Client: My target is a bacterial mannose-6-phosphate isomerase: MKEKMKKSNFNEDIVKLAQKNDYFRRVLLTTELSQLVVMSIQPGEDIGEETHDGIDQILSIVSGAGAAMIEGVTSPVKAGSVVVVPAGTRHNFVNTGKEPLKLYTVYAPPDHKDDTVHRTKADALTDPNEQHEE

The starting design is a 92-residue minibinder: RRRRRRRRRRRRRRRRRRRRRGEGGDNFNYDLYDYMLKSAEELKGDPDERPIIKSFIKYLKNKLKNDKHLTKKERKFIKEVIKELREMLASQ

How does it sit?

Consultant: Mainly through two helices. From one, binder Tyr35 rests against target Ala67, Pro76 and Thr96, while binder Met36 and Ser39 also meet that threonine. From the other, binder Ile52, Ser55, Phe56 and Tyr59 cover target Pro43, Gly44, Asp46, Val94, Thr96 and Lys98. All the structures and binding effects here are computed estimates that would need confirming by experiment.

Client: Does the first trial, Asn29Asp with Leu43Trp, favour or disfavour binding?

Consultant: It is predicted to disfavour binding strongly. Binder Asn29 grazes target Thr74, and binder Leu43 lies against target Lys98. The variant has no reliable pose, so I cannot tell whether the new charge or the added bulk is responsible. The starting design remains the parent sequence, meaning the best so far.

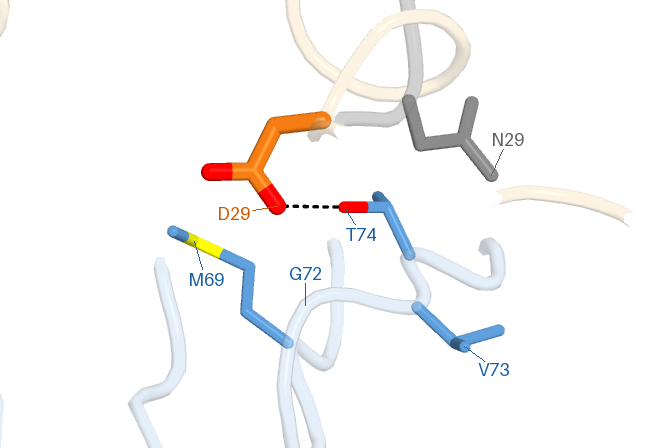
Asn29Asp near target Met69, Gly72, Val73 and Thr74, with the old side chain gray, the new one orange and target residues blue. Only one of the repeated predictions is pictured each time, with dashes for its possible hydrogen bonds; only those that persist from model to model count as bonds in the text.

Client: How does Lys44Ala compare with the parent sequence?

Consultant: It probably matches it, and is not kept. Neither lysine nor alanine in this binder loop makes lasting contact with the target, so shortening the side chain presumably costs the interface little.

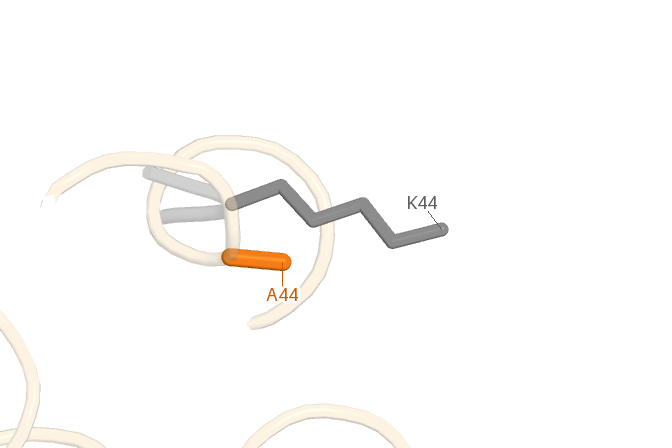
Lys44Ala, with no target residue close enough to draw.

Client: Where does the variant with Asn29Leu, Leu32Glu and Tyr35Trp land?

Consultant: Far below the parent sequence in predicted binding. Binder Asn29 and Leu32 lightly touch the target, Leu32 beside its Ala67 and Met69, and binder Tyr35 covers neighbouring surface. The variant cannot be placed with confidence. A carboxylate may suit this fairly nonpolar patch poorly, or tryptophan may crowd it, but the effects are not separated.

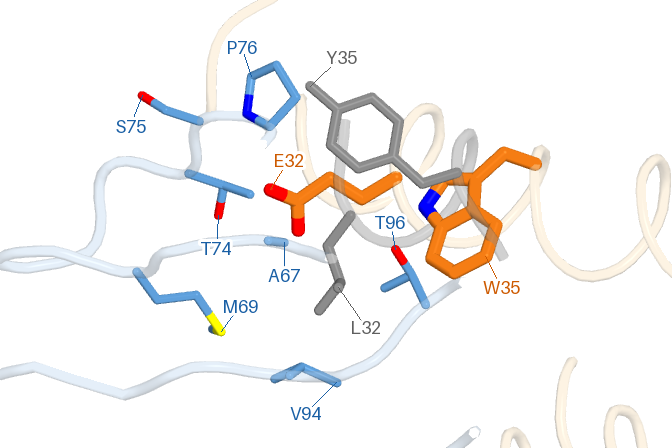
Tyr35Trp and Leu32Glu laid onto the earlier pose, near target Ala67, Met69, Thr74, Pro76 and Thr96.

Client: Does Arg3Asn with Phe28Ala sacrifice binding strength or add to it?

Consultant: Predicted strength improves, and both mutations enter the parent sequence. Binder position 3 has no stable contact either way. Binder Phe28 only skims target Gly72, whereas Ala28 settles against target Val73, and binder Ser55 gains a hydrogen bond to the backbone of target Pro43. The smaller side chain may let the helix seat better, though neither mutation is tested alone.

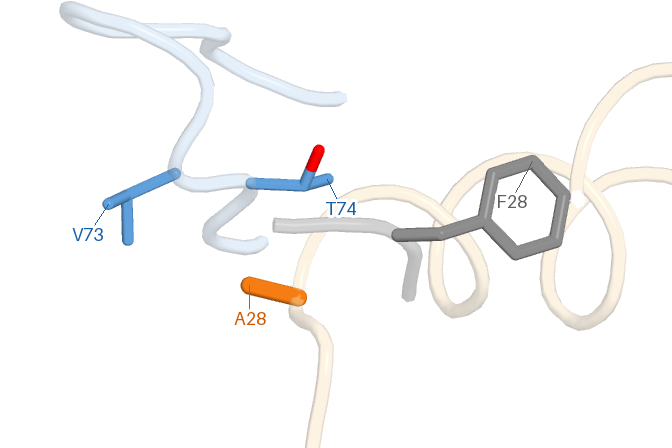
Phe28Ala near target Val73 and Thr74, with the old binder laid onto the new pose.

Client: Are Asn29Gly, Asp46Trp and Phe56Met together predicted to strengthen or weaken binding?

Consultant: To weaken it greatly, leaving no dependable pose. In the parent sequence, binder Asn29 now hydrogen-bonds to the backbone of target Gly72, binder Phe56 meets target Gly44 and Thr96, and the binder's own Asp46 has no regular partner. Glycine cannot make a side-chain bond and tends to loosen helices, while methionine lacks the flat ring. Either could contribute.

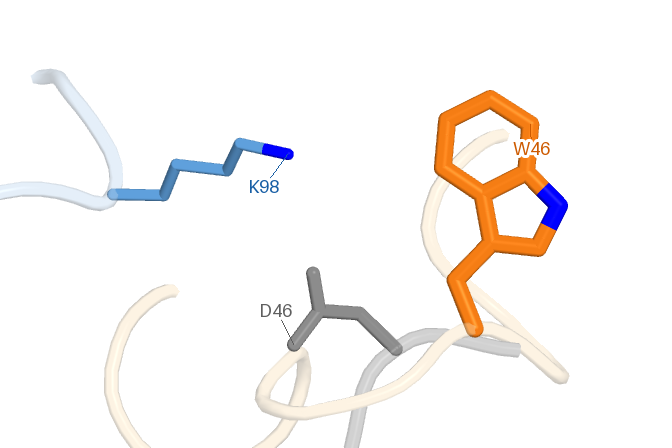
Asp46Trp laid onto the earlier pose, near target Lys98.

Client: Does Asp31Ser favour or disfavour binding?

Consultant: Neither, by prediction, so the parent sequence stands. Binder Asp31 leans on target Thr74 and serine gives up that contact, which suggests it is worth little in this pose.

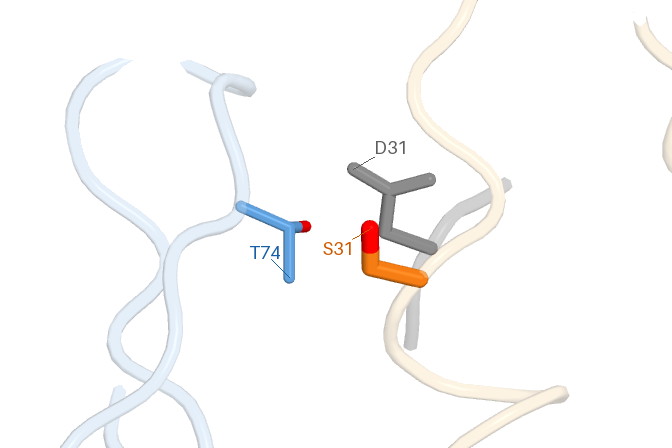
Asp31Ser beside target Thr74.

Client: How does Tyr35Phe fare against the parent sequence?

Consultant: It probably outperforms it, and is carried forward. The ring keeps target Ala67, Pro76 and Thr96 and adds target Thr74, with the binder in a different pose. Only a hydroxyl is removed, so I infer that this patch of methyl groups and a proline ring prefers a wholly nonpolar partner. A hydroxyl is costly to take out of water unless it finds a hydrogen bond.

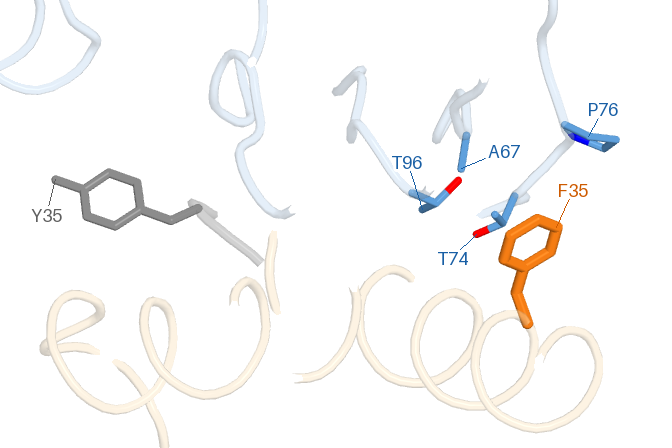
Tyr35Phe among target Ala67, Thr74, Pro76 and Thr96, with the old binder laid onto the new pose.

Client: Where does the combination of Arg12Lys, Arg19Gln and Phe56Tyr land?

Consultant: Below the parent sequence, in the predictions. Binder position 12 stays unengaged, Arg19Gln loses a contact with target Glu50, and either ring at binder position 56 meets target Thr96. The pose shifts. The lost arginine contact and the added hydroxyl are both plausible causes.

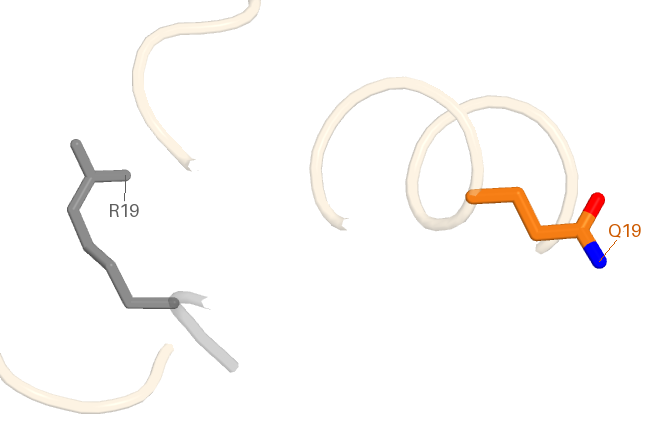
Arg19Gln, with the old binder laid onto the new pose and no target residue near enough to draw.

Client: Does Arg10Leu with Phe35Tyr sacrifice binding strength or add to it?

Consultant: Predicted strength is sacrificed. Binder position 10 loses a faint contact with target Gly54, the ring at 35 loses target Thr74, and the pose changes. Arg10Leu may contribute, but the result mirrors the isolated gain from Tyr35Phe and supports leaving the hydroxyl off.

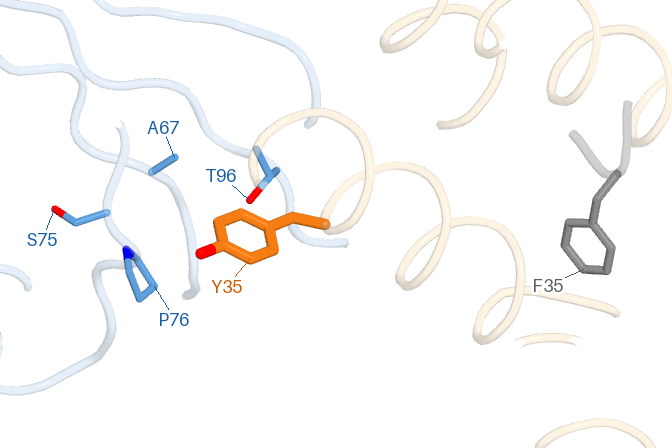
Phe35Tyr near target Ala67, Ser75, Pro76 and Thr96, with the old binder laid onto the new pose.

Client: Is Arg15Ala with Asp48Glu expected to strengthen or weaken binding?

Consultant: It is expected to weaken it. Binder position 15 has no settled contact before or after. Binder Asp48 rests on target Lys98, whereas Glu48 hydrogen-bonds to it through the binder backbone. As the pose shifts, binder Glu49 gains a salt bridge to that lysine and binder Ile52 packs against it. However, binder Ser55 loses its hydrogen bonds to the backbone of target Gly44 and Asn95, which may outweigh those gains.

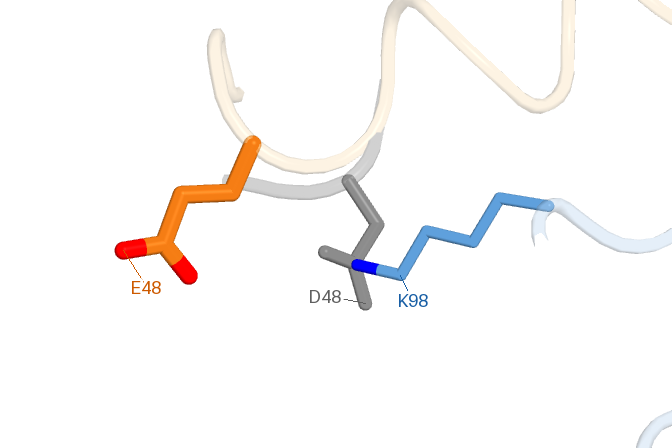
Asp48Glu beside target Lys98.

Client: Do Gly24Pro, Ser39Gln and Ser91Glu favour or disfavour binding?

Consultant: Together they are predicted to do neither, and the variant is set aside. With a shift in pose, binder position 24 stops brushing target Arg90, binder Gln39 starts brushing target Thr96, and binder position 91 remains free. Trading such marginal contacts seems to matter little.

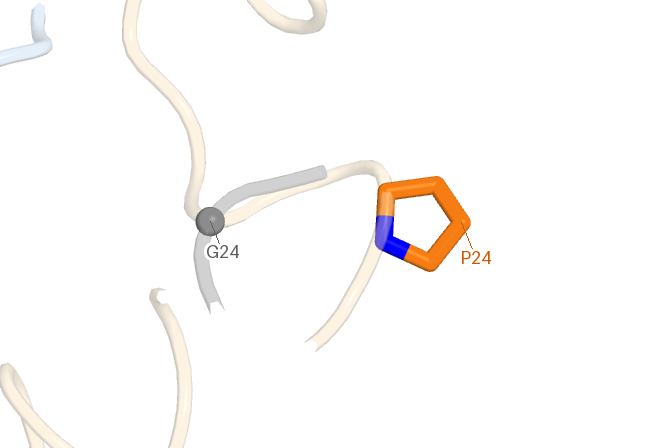
Gly24Pro, with the old binder laid onto the new pose and no target residue within drawing range.

Client: How does the trial of Arg4Leu, Arg18Tyr and Tyr59Phe compare with the parent sequence?

Consultant: It probably underperforms by a wide margin. Binder position 4 holds no contact either way, but Arg18Tyr removes a salt bridge to target Asp53. At binder position 59, phenylalanine keeps target Asp46 and Val94 while losing target Gly44, and the pose is different. Losing both a positive charge and a hydroxyl near target aspartates could be costly, though their shares are unknown.

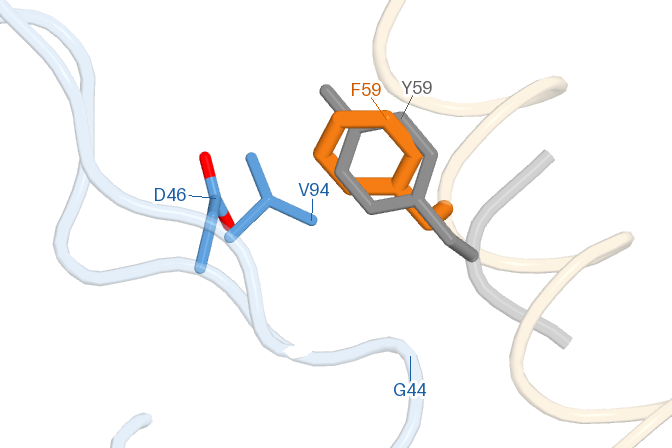
Tyr59Phe near target Gly44, Asp46 and Val94.

Client: Where does Asp31Ser land when made on the current parent sequence?

Consultant: On par again in predicted binding, and it is not kept. This time both aspartate and serine hydrogen-bond to the backbone and side chain of target Thr74, despite a shift in pose. A small polar group appears sufficient, with no need for the charge.

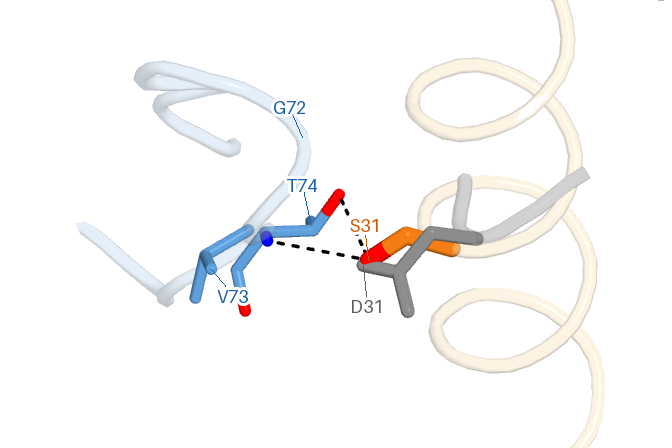
Asp31Ser near target Gly72, Val73 and Thr74.

Client: Does Arg13Glu with Ser55Thr sacrifice binding strength or add to it?

Consultant: Much of the predicted strength is sacrificed, and no trustworthy pose remains. Binder Arg13 has no consistent partner, but binder Ser55 nestles against target Pro43 and hydrogen-bonds to the backbone of target Gly44, Asn95 and Gly97. Threonine keeps the hydroxyl, yet its extra methyl may not fit so snug a site. The charge reversal at 13 could also matter.

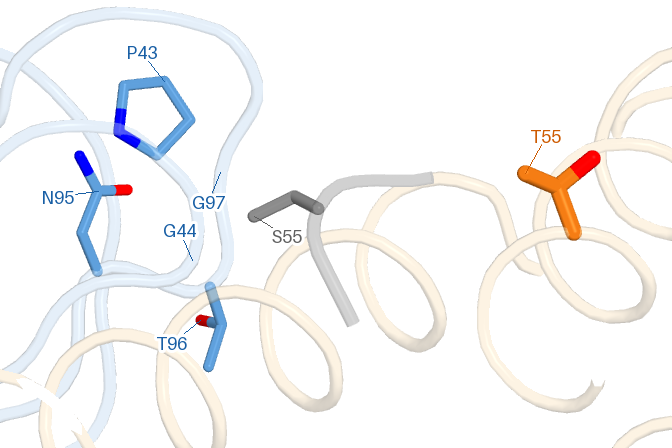
Ser55Thr laid onto the earlier pose, among target Pro43, Gly44, Asn95, Thr96 and Gly97.

Client: Is Arg4Met with Phe56Tyr predicted to strengthen or weaken binding?

Consultant: To weaken it. Binder position 4 stays out of contact and the ring at 56 stays on target Thr96 as the pose shifts, so the contacts do not explain the loss. Still, both trials containing Phe56Tyr fall short, which suggests the hydroxyl is unwelcome.

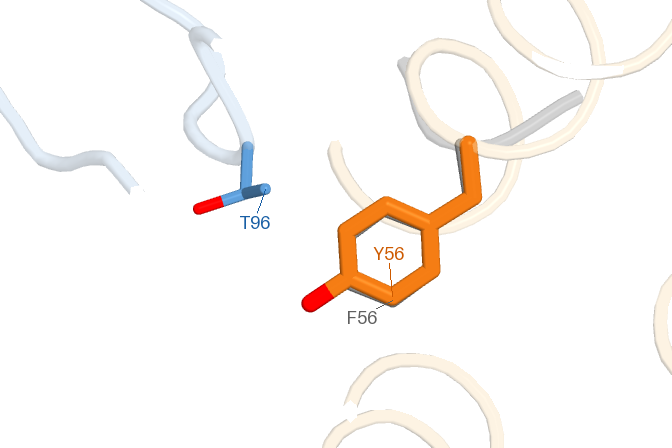
Phe56Tyr beside target Thr96.

Client: Does Ile52Leu favour or disfavour binding?

Consultant: It strongly disfavours predicted binding. Binder Ile52 sits against target Gly97, while leucine only grazes target Thr96 and Gly97. The pose shifts, and binder Asp48 leaves target Lys98. Binder Ser55 loses target Pro43 and its bond to the backbone of target Gly44, gaining one to that of target Thr96. The two side chains are isomers, so shape is the likely cause: branching near the backbone may seat the helix where its neighbours can engage.

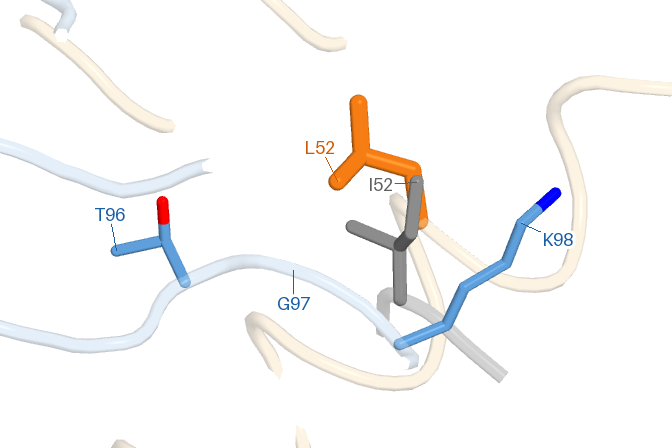
Ile52Leu near target Thr96, Gly97 and Lys98.

Client: How does Arg10His measure up to the parent sequence?

Consultant: It probably matches it, and is not adopted. The pose shifts and the arginine's glancing contact with target Gly54 disappears, apparently at little cost. That also points toward Phe35Tyr as the cause of the loss when it is paired with Arg10Leu.

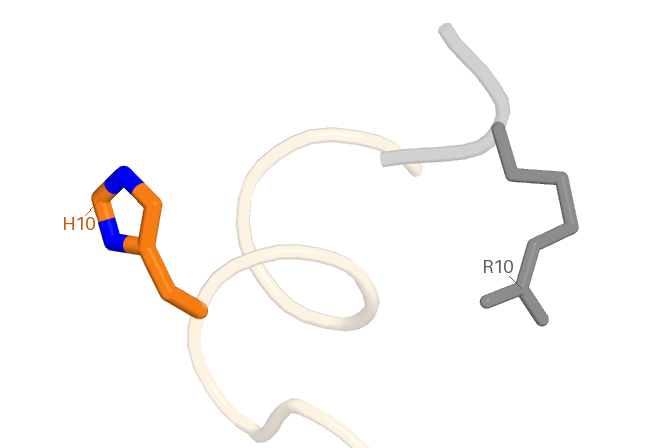
Arg10His, with the old binder laid onto the new pose and no target residue close enough to show.

Client: Where does the variant with Tyr33Met, Ser39Gln and Lys54Glu land?

Consultant: Above the parent sequence in predicted binding, so all three are kept. Binder positions 33 and 54 have no persistent contact before or after, and binder Gln39 gains only a light touch on target Thr96. The pose shifts, and binder Tyr59 gains a hydrogen bond to target Asp46, so the benefit may be indirect. No single mutation earns the credit, and Ser39Gln also appears in a neutral trial.

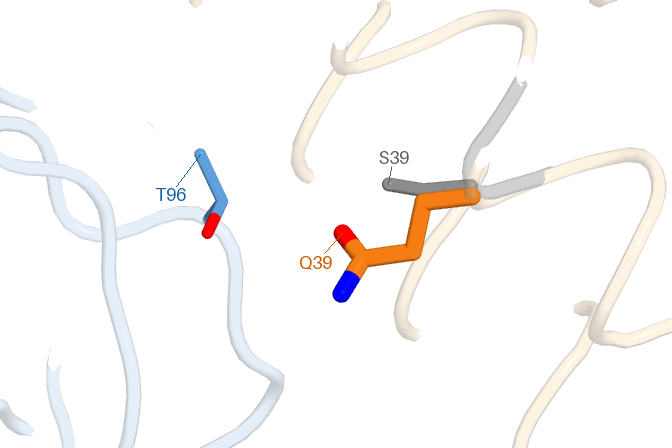
Ser39Gln beside target Thr96.

Client: Which design is best overall?

Consultant: That latest variant, which is predicted to bind far better than the start and has a confidently modelled interface. It carries Arg3Asn, Phe28Ala, Tyr33Met, Tyr35Phe, Ser39Gln and Lys54Glu.

Its sequence is: RRNRRRRRRRRRRRRRRRRRRGEGGDNANYDLMDFMLKQAEELKGDPDERPIIESFIKYLKNKLKNDKHLTKKERKFIKEVIKELREMLASQ

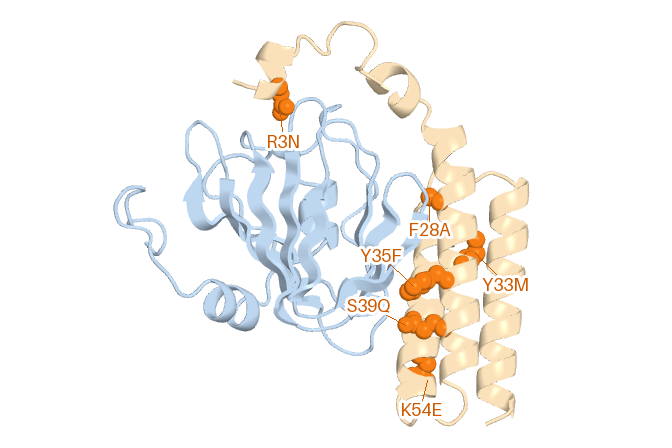
The final complex, with the target pale blue, the binder pale orange and side chains that differ from the start as orange spheres.

Client: What does this target want from a binder?

Consultant: The predictions favour two closely fitted helices. On one, they favour phenylalanine over tyrosine at binder position 35, against target Ala67, Thr74 and Pro76. Alongside it, binder Leu32 covers target Met69, and either aspartate or serine at binder position 31 can bond to target Thr74.

On the other, they favour isoleucine at 52 against target Gly97, and a small serine at 55 bonding to the backbone of target Gly44, Asn95 and Gly97. Binder Phe56 covers target Thr96, and binder Tyr59 offers a ring to target Val94 and a hydrogen bond to target Asp46. Around the edges, binder Lys58 bonds to the backbone of target Pro43, binder Asp48 and Pro51 meet target Lys98, and a binder arginine, finally Arg15, pairs with target Asp53.

The clearest thing to avoid is leucine at 52. The predictions also caution against threonine at 55, tyrosine at 56, phenylalanine at 59, glutamate at 32, tryptophan at 35 and replacing binder Asn29, although that evidence comes only from combined mutations. On this surface, even moving a methyl group or removing a hydroxyl can change how the whole binder is predicted to sit.